# Mutations in a helical minibinder against a Bacteroidota inclusion body protein

A tyrosine on a β-strand, offering both an aromatic ring and a hydroxyl group, marks the binding site on this inclusion body protein from Bacteroidota. The binder is an 83-residue miniprotein. All structures and binding outcomes described here are computed rather than measured.

Target sequence: MSQINVLIAVDALGAVVSGNLQGNVYLIDTNKFMGSNAEGNSELVTSCHDEDTIVWTVAPIDPGINVVISSFTGDIVTQNICIPKKQDGEGLTWKGTVVAPSPLPTSNTQYSVVLSIDGTQMAFDPFLSIVPTSQSLAAK

Starting binder sequence: SRLEEAIERIRAENREEVSGIRAALEMFKEELRAKRRAEAGDGDDEEEIERFVRRFERAFDDFIEELREEAEEEIRLLRKAAQ

In the starting model, binder F28 and L32 of helix 1 and F56 of helix 2 surround that tyrosine, target Y26. Binder F60, F63 and L67 continue along helix 2 over target N5, L7, I28 and T30. Binder K35 and R36 form salt bridges with target D11, while binder F52 and R55 meet the target loop carrying I61. Each mutant is made from, and compared with, the best design so far.

## E17D/I21V/F60Q

Following E17D/I21V/F60Q, the complex is predicted to be far less stable. Binder F60 lies against target L7 and I28, which glutamine only grazes. Binder D17 keeps the contact with target T30, and V21 loses a marginal one with target I28. Placing a polar amide over two aliphatic side chains is the likeliest cost, although the three mutations are not separated. The starting design is retained.

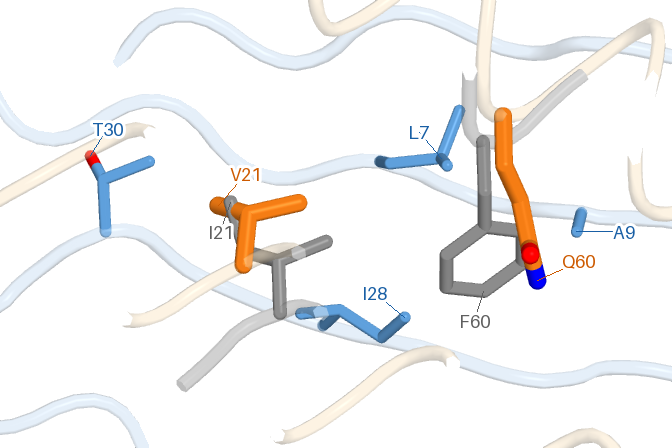
F60Q and I21V near target L7, I28 and T30, with old side chains in gray, new ones in orange and target residues in blue. Only one of the repeated predictions is pictured each time, with dashes for its possible hydrogen bonds; some don't hold up in repeat predictions, and the text doesn't count them.

## F52M/F63I/L67S

The binder with F52M/F63I/L67S is expected to bind far less avidly than the starting design. Originally, binder F52 touches target D11 and I61, while binder F63 and L67 share target N5 and T30. The mutant cannot be placed reliably, so its contacts are unknown. Removing two rings and a leucine plausibly strips too much nonpolar surface from helix 2, and the set is discarded.

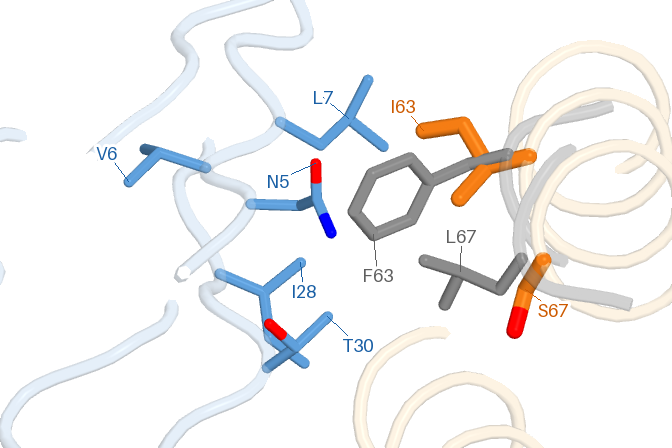
F63I and L67S, superimposed on the earlier design's pose, beside target N5, L7 and T30.

## A24N/F28L/F63H

The binder bearing A24N/F28L/F63H is predicted to stick to the target far worse than the starting design. Binder N24 and L28 both gain contact with target I28, but the leucine misses target E39 and G40, which the phenylalanine reaches. Binder H63 keeps target N5 and L7 but loses T30, and binder L67 disengages. The gains apparently cannot repay the loss of two phenyl rings, and none of the mutations is kept.

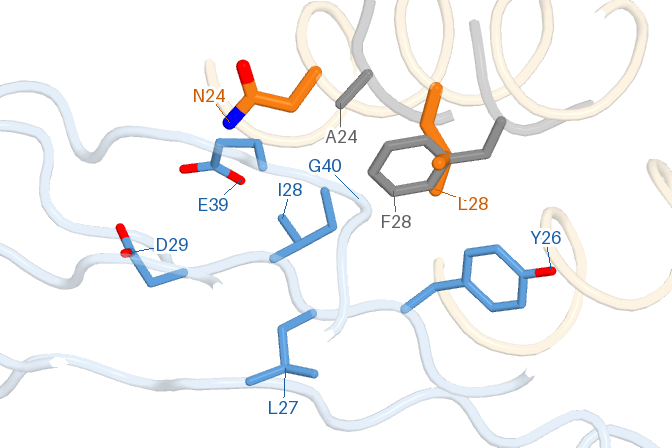
F28L and A24N with target Y26, I28, E39 and G40.

## E13K/F56L/E70Y

If we introduce E13K/F56L/E70Y, the prediction is tighter binding. Binder Y70 rests on target N5, which the glutamate scarcely reaches. Binder L56 retains target Y26 and I61 while giving up A9, and binder position 13 has no persistent contact in either form. A ring covering the asparagine amide may extend the interface, but no single mutation can be credited. All three are carried forward.

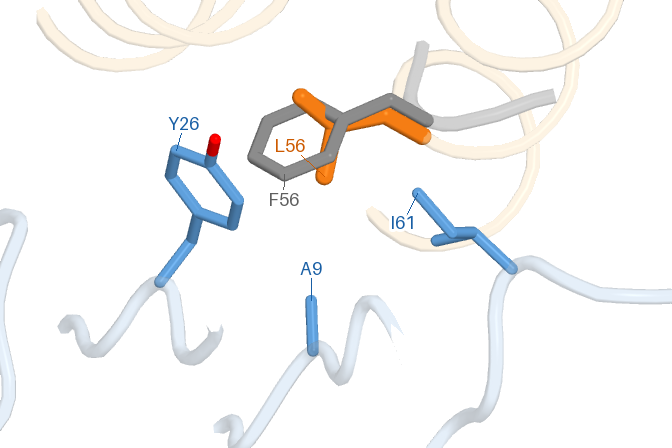
F56L among target A9, Y26 and I61.

## L67S

With L67S, the binder's predicted affinity holds roughly steady. The leucine contacts target N5 and T30, whereas serine only brushes them. Binder Y70 trades target N5 for Q3, where it also hydrogen-bonds to the backbone. Either the leucine adds little against these polar residues or the tyrosine compensates. The best design so far keeps L67.

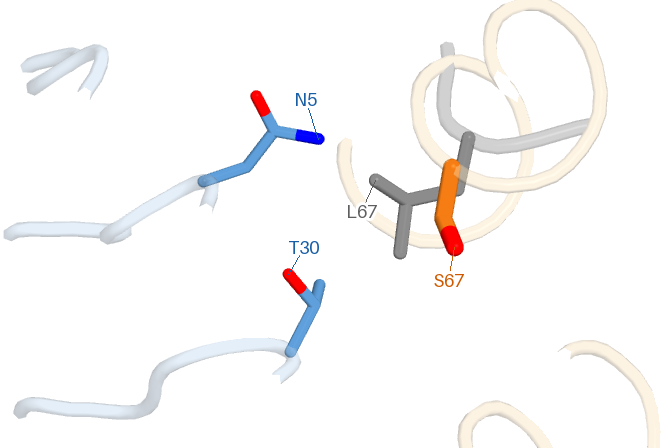
L67S opposite target N5 and T30.

## F28I/F60Y/E66N

Following F28I/F60Y/E66N, the modelled complex is less stable. Binder I28 keeps target E39 and G40 but loses Y26. Binder Y60 preserves the packing against target L7 and I28 and adds a hydrogen bond to the target L27 backbone, while E66N removes only a faint contact with target T57. The new bond may be too little to offset the lost aromatic contact, and the mutant is set aside.

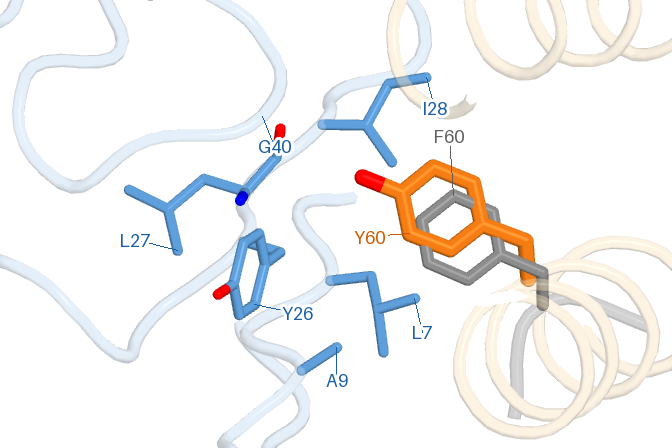
F60Y with target L7, Y26, L27 and I28.

## E16D/L56Q/Y70E

The binder with E16D/L56Q/Y70E is expected to bind far less avidly than the best design so far. Beforehand, binder L56 sits against target Y26 and I61, binder Y70 covers target N5, and binder E16 skims target F33. No dependable arrangement emerges for the mutant. A polar group between two bulky, largely nonpolar residues is a plausible cause, as is removal of the binder's tyrosine. The mutations are dropped.

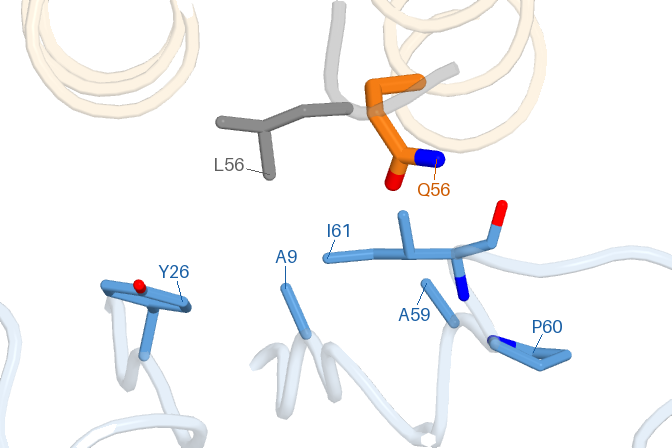
L56Q near target A9, Y26 and I61.

## F28R

The binder bearing F28R is predicted to stick less well than the best design so far. Arginine still touches target Y26 and hydrogen-bonds to the target L27 backbone, but it gives up target E39 and G40. Binder L32 also loses target I61. This single mutation suggests that a flat, nonpolar ring fills the space better than a flexible, charged chain, even one that adds a hydrogen bond. Binder F28 stays.

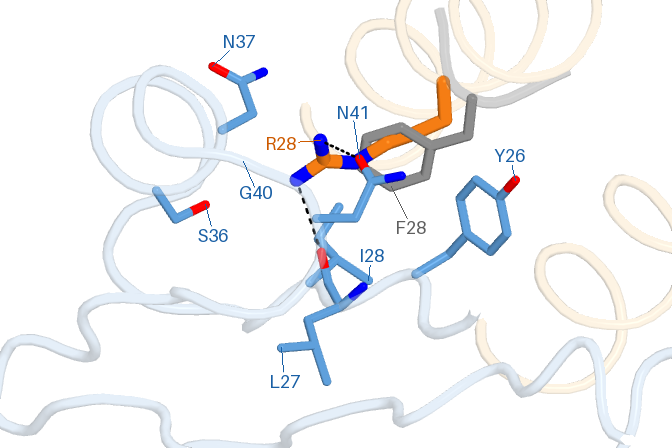
F28R beside target Y26, L27 and G40.

## F63G

If we introduce F63G, we expect much looser binding. Binder F63 spans target N5, V6, L7 and T30, whereas glycine leaves only a trace of contact with target L7. The binder shifts, gaining some packing on target L27 and I28, but binder K35 loses its salt bridge to target D11 and its hydrogen bond to target N24. The ring thus appears to position the whole binder, and it is retained.

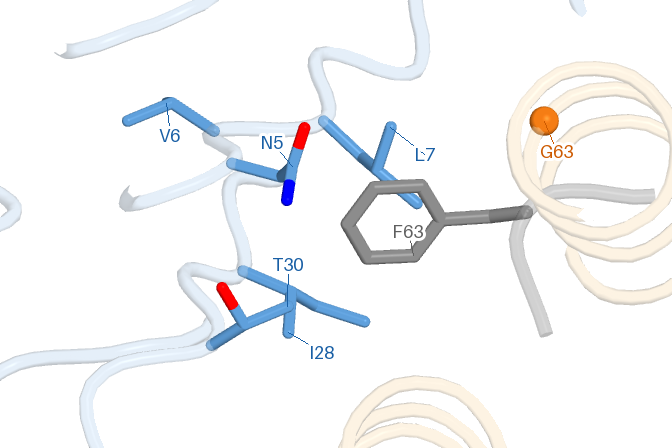
F63G over target N5, V6, L7 and T30.

## E16D/L56A/F63L

With E16D/L56A/F63L, computed affinity falls sharply. Binder A56 still reaches target I61 but no longer Y26, and binder D16 makes no lasting contact. The binder again changes position, with its L63 keeping target L7 but leaving N5, V6 and T30 for T57, V58 and A59. Both helix 2 replacements are nonpolar, which suggests that size and shape matter as well as hydrophobicity. The set is not adopted.

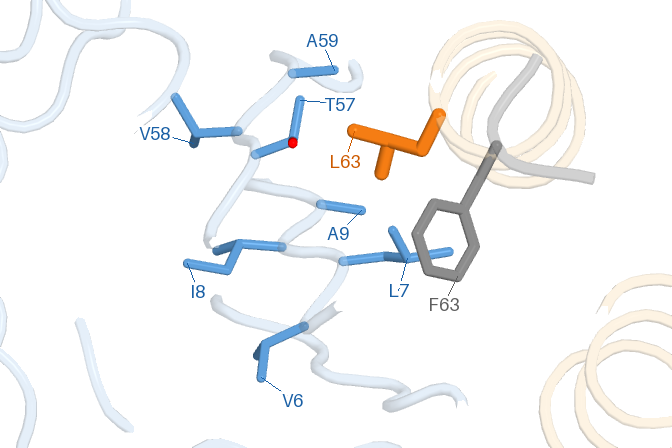
F63L with target L7, T57, V58 and A59.

## F28N/F63M/Y70H

Following F28N/F63M/Y70H, the predicted complex is far less stable. Binder M63 covers much the same ground as phenylalanine, touching target N5, L7, I28 and T30. However, binder N28 retains only target Y26, H70 has no regular partner, and binder L67 loses target N5. The cost may lie at binder positions 28 and 70, or also in methionine's flexibility. The best design so far is unchanged.

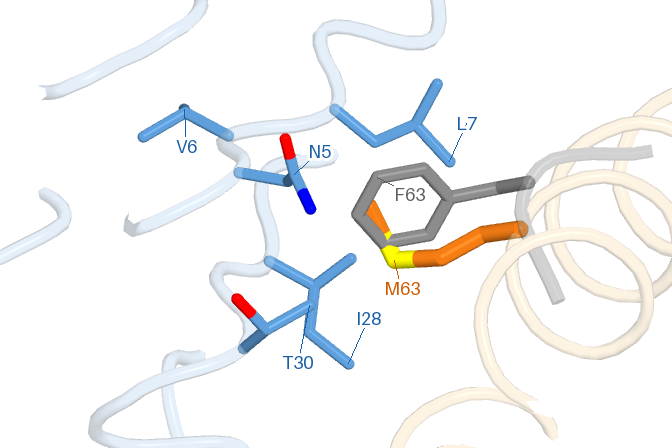
F63M against target N5, L7, I28 and T30.

## G20F

The binder with G20F is expected to bind more avidly than the best design so far. The glycine, in helix 1, hardly reaches target I28, whereas phenylalanine lies against both target I28 and K32. Binder F28 also gains target L27, and binder E31 gains target Y26 and N41. The ring probably fills vacant space beside the isoleucine and the lysine's hydrocarbon stem, and replacing glycine may steady the helix. G20F is carried forward.

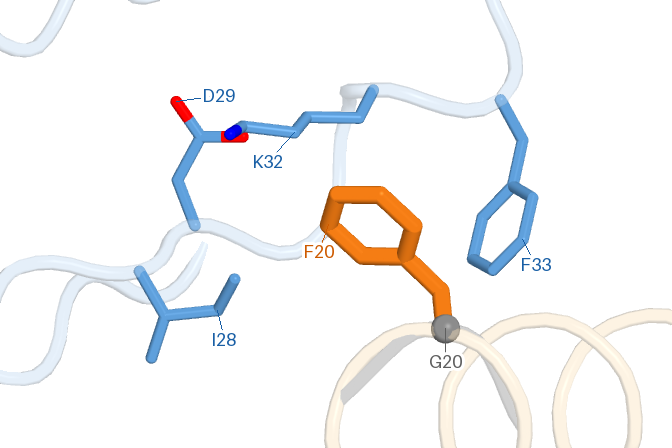
G20F beside target I28, K32 and F33.

## R55I/L56I/Y70H

The binder bearing R55I/L56I/Y70H is predicted to stick far worse than the best design so far. Binder I55 still touches target I61, but lacks the arginine's hydrogen bond to that backbone and its contact with target P63. Binder I56 keeps the leucine's partners, H70 leaves target N5, and binder E31 loses target Y26 and N41. A weaker hold at both ends of the helix 2 contact surface may explain the result. The mutant is discarded.

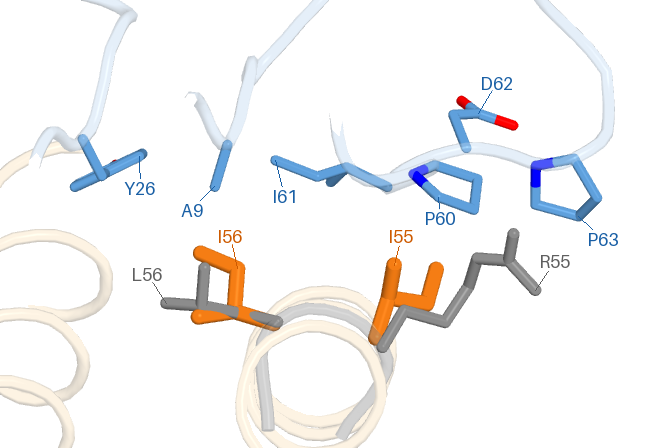
R55I and L56I near target Y26, I61 and P63.

## R36K/R55N/A59V

If we introduce R36K/R55N/A59V, modelled binding tightens. Binder V59 settles against target L7 and A59, which the smaller alanine only approaches. Binder N55 preserves the hydrogen bond to the target I61 backbone, and K36 keeps the salt bridge to target D11, though not that to D62. Elsewhere, binder E16 pairs with target K32, and binder F20 and A24 reach target M34. Fuller packing with the main polar links intact is a reasonable explanation, although no mutation is isolated. All three are carried forward.

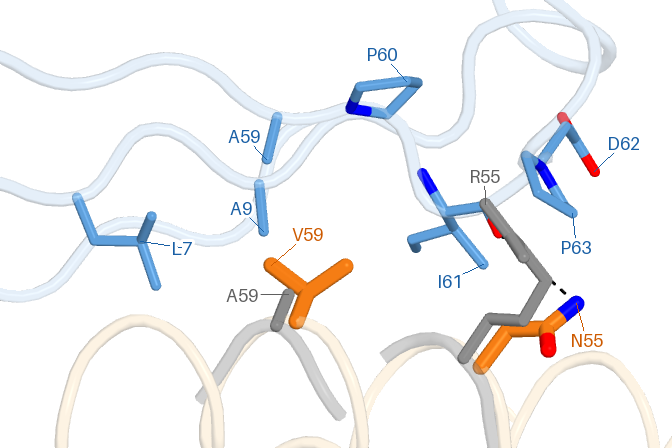
R55N and A59V with target L7, A59, I61 and P63.

## L32Q

With L32Q, predicted affinity is essentially unchanged. Glutamine maintains the leucine's contact with target Y26 and adds a hydrogen bond to it. Binder K35 gains hydrogen bonds to target Y26 and the G23 backbone, but binder F20 and A24 lose target M34. The polar gains may simply balance the lost packing and the cost of shedding water. Binder L32 is retained.

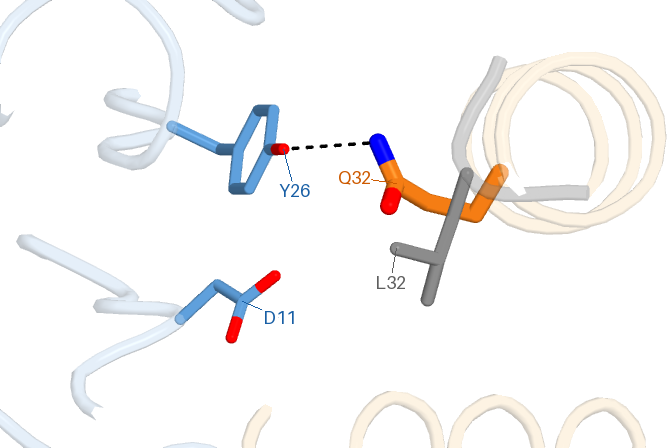
L32Q beside target D11 and Y26.

## E17N

Following E17N, the complex is predicted to be about equally stable. Glutamate and asparagine both lie against target T30, so this contact seems not to require a charge. Binder E16 exchanges its salt bridge with target K32 for contact with target F33, and binder F20 loses target F33 and M34. The contacts do not explain why these losses cost so little. Binder E17 stays.

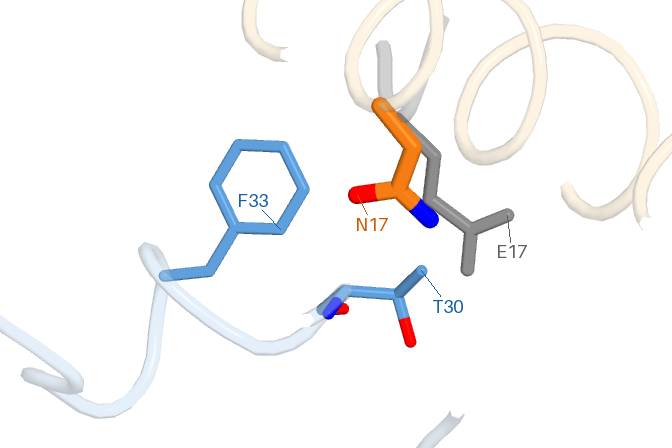
E17N near target T30 and F33.

## F20W/I21V/F63V

The binder with F20W/I21V/F63V is expected to bind less avidly than the best design so far. Binder W20 keeps target I28 and K32 and hydrogen-bonds to the target D29 backbone, but loses target F33 and M34. Binder V21 still meets target I28, whereas V63 holds only target L7. The smaller footprint at binder position 63 is a likely contributor, in line with F63G, and the tryptophan's own effect is unresolved. The set is not kept.

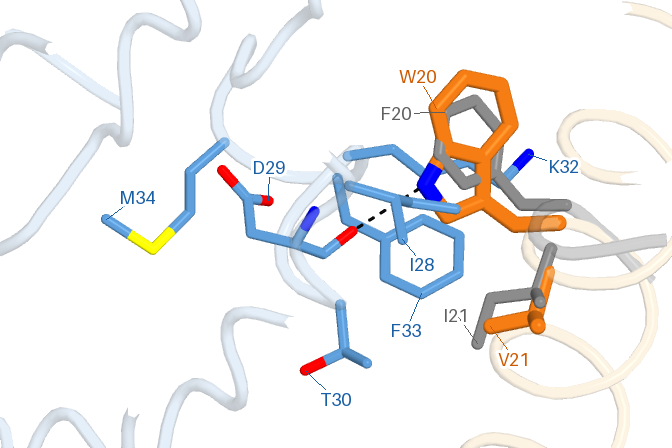
F20W and I21V with target I28, D29, K32, F33 and M34.

## E13K/G20F/R36K/R55N/F56L/A59V/E70Y

The best design overall carries these seven mutations. Its interface is modelled with confidence, and it is predicted to bind far better than the starting design.

Final binder sequence: SRLEEAIERIRAKNREEVSFIRAALEMFKEELRAKKRAEAGDGDDEEEIERFVRNLERVFDDFIEELREYAEEEIRLLRKAAQ

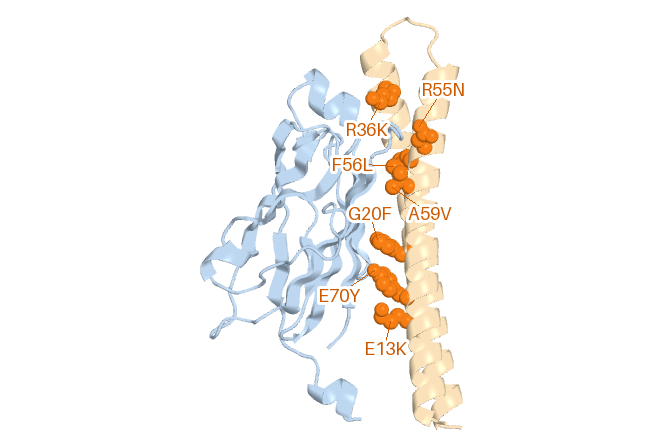
The final complex, with the target in pale blue, the binder in pale orange and side chains that differ from the start as orange spheres.

The predictions favor a core of binder phenylalanines: F63 over target N5, V6, L7 and T30, F28 against target Y26, and F20 against target I28 and K32. Single mutations support each of these. Evidence from combined mutations, which is less direct, also favors binder F60 over target L7 and I28, L56 against target I61, V59 against target L7 and A59, and Y70 on target N5.

Around this core, the favored designs keep positive side chains at binder positions 35 and 36 beside target D11, and a hydrogen-bond donor at binder position 55 for the target I61 backbone. Binder positions 17, 32 and 67 are more permissive, individually accepting asparagine, glutamine and serine, respectively, with little predicted change.

The predictions disfavor shrinking the core side chains or making them polar, even where the replacement gains a backbone hydrogen bond. They favor keeping the phenyl rings at binder positions 28, 60 and 63 and adding nonpolar bulk where a small residue falls just short of the target.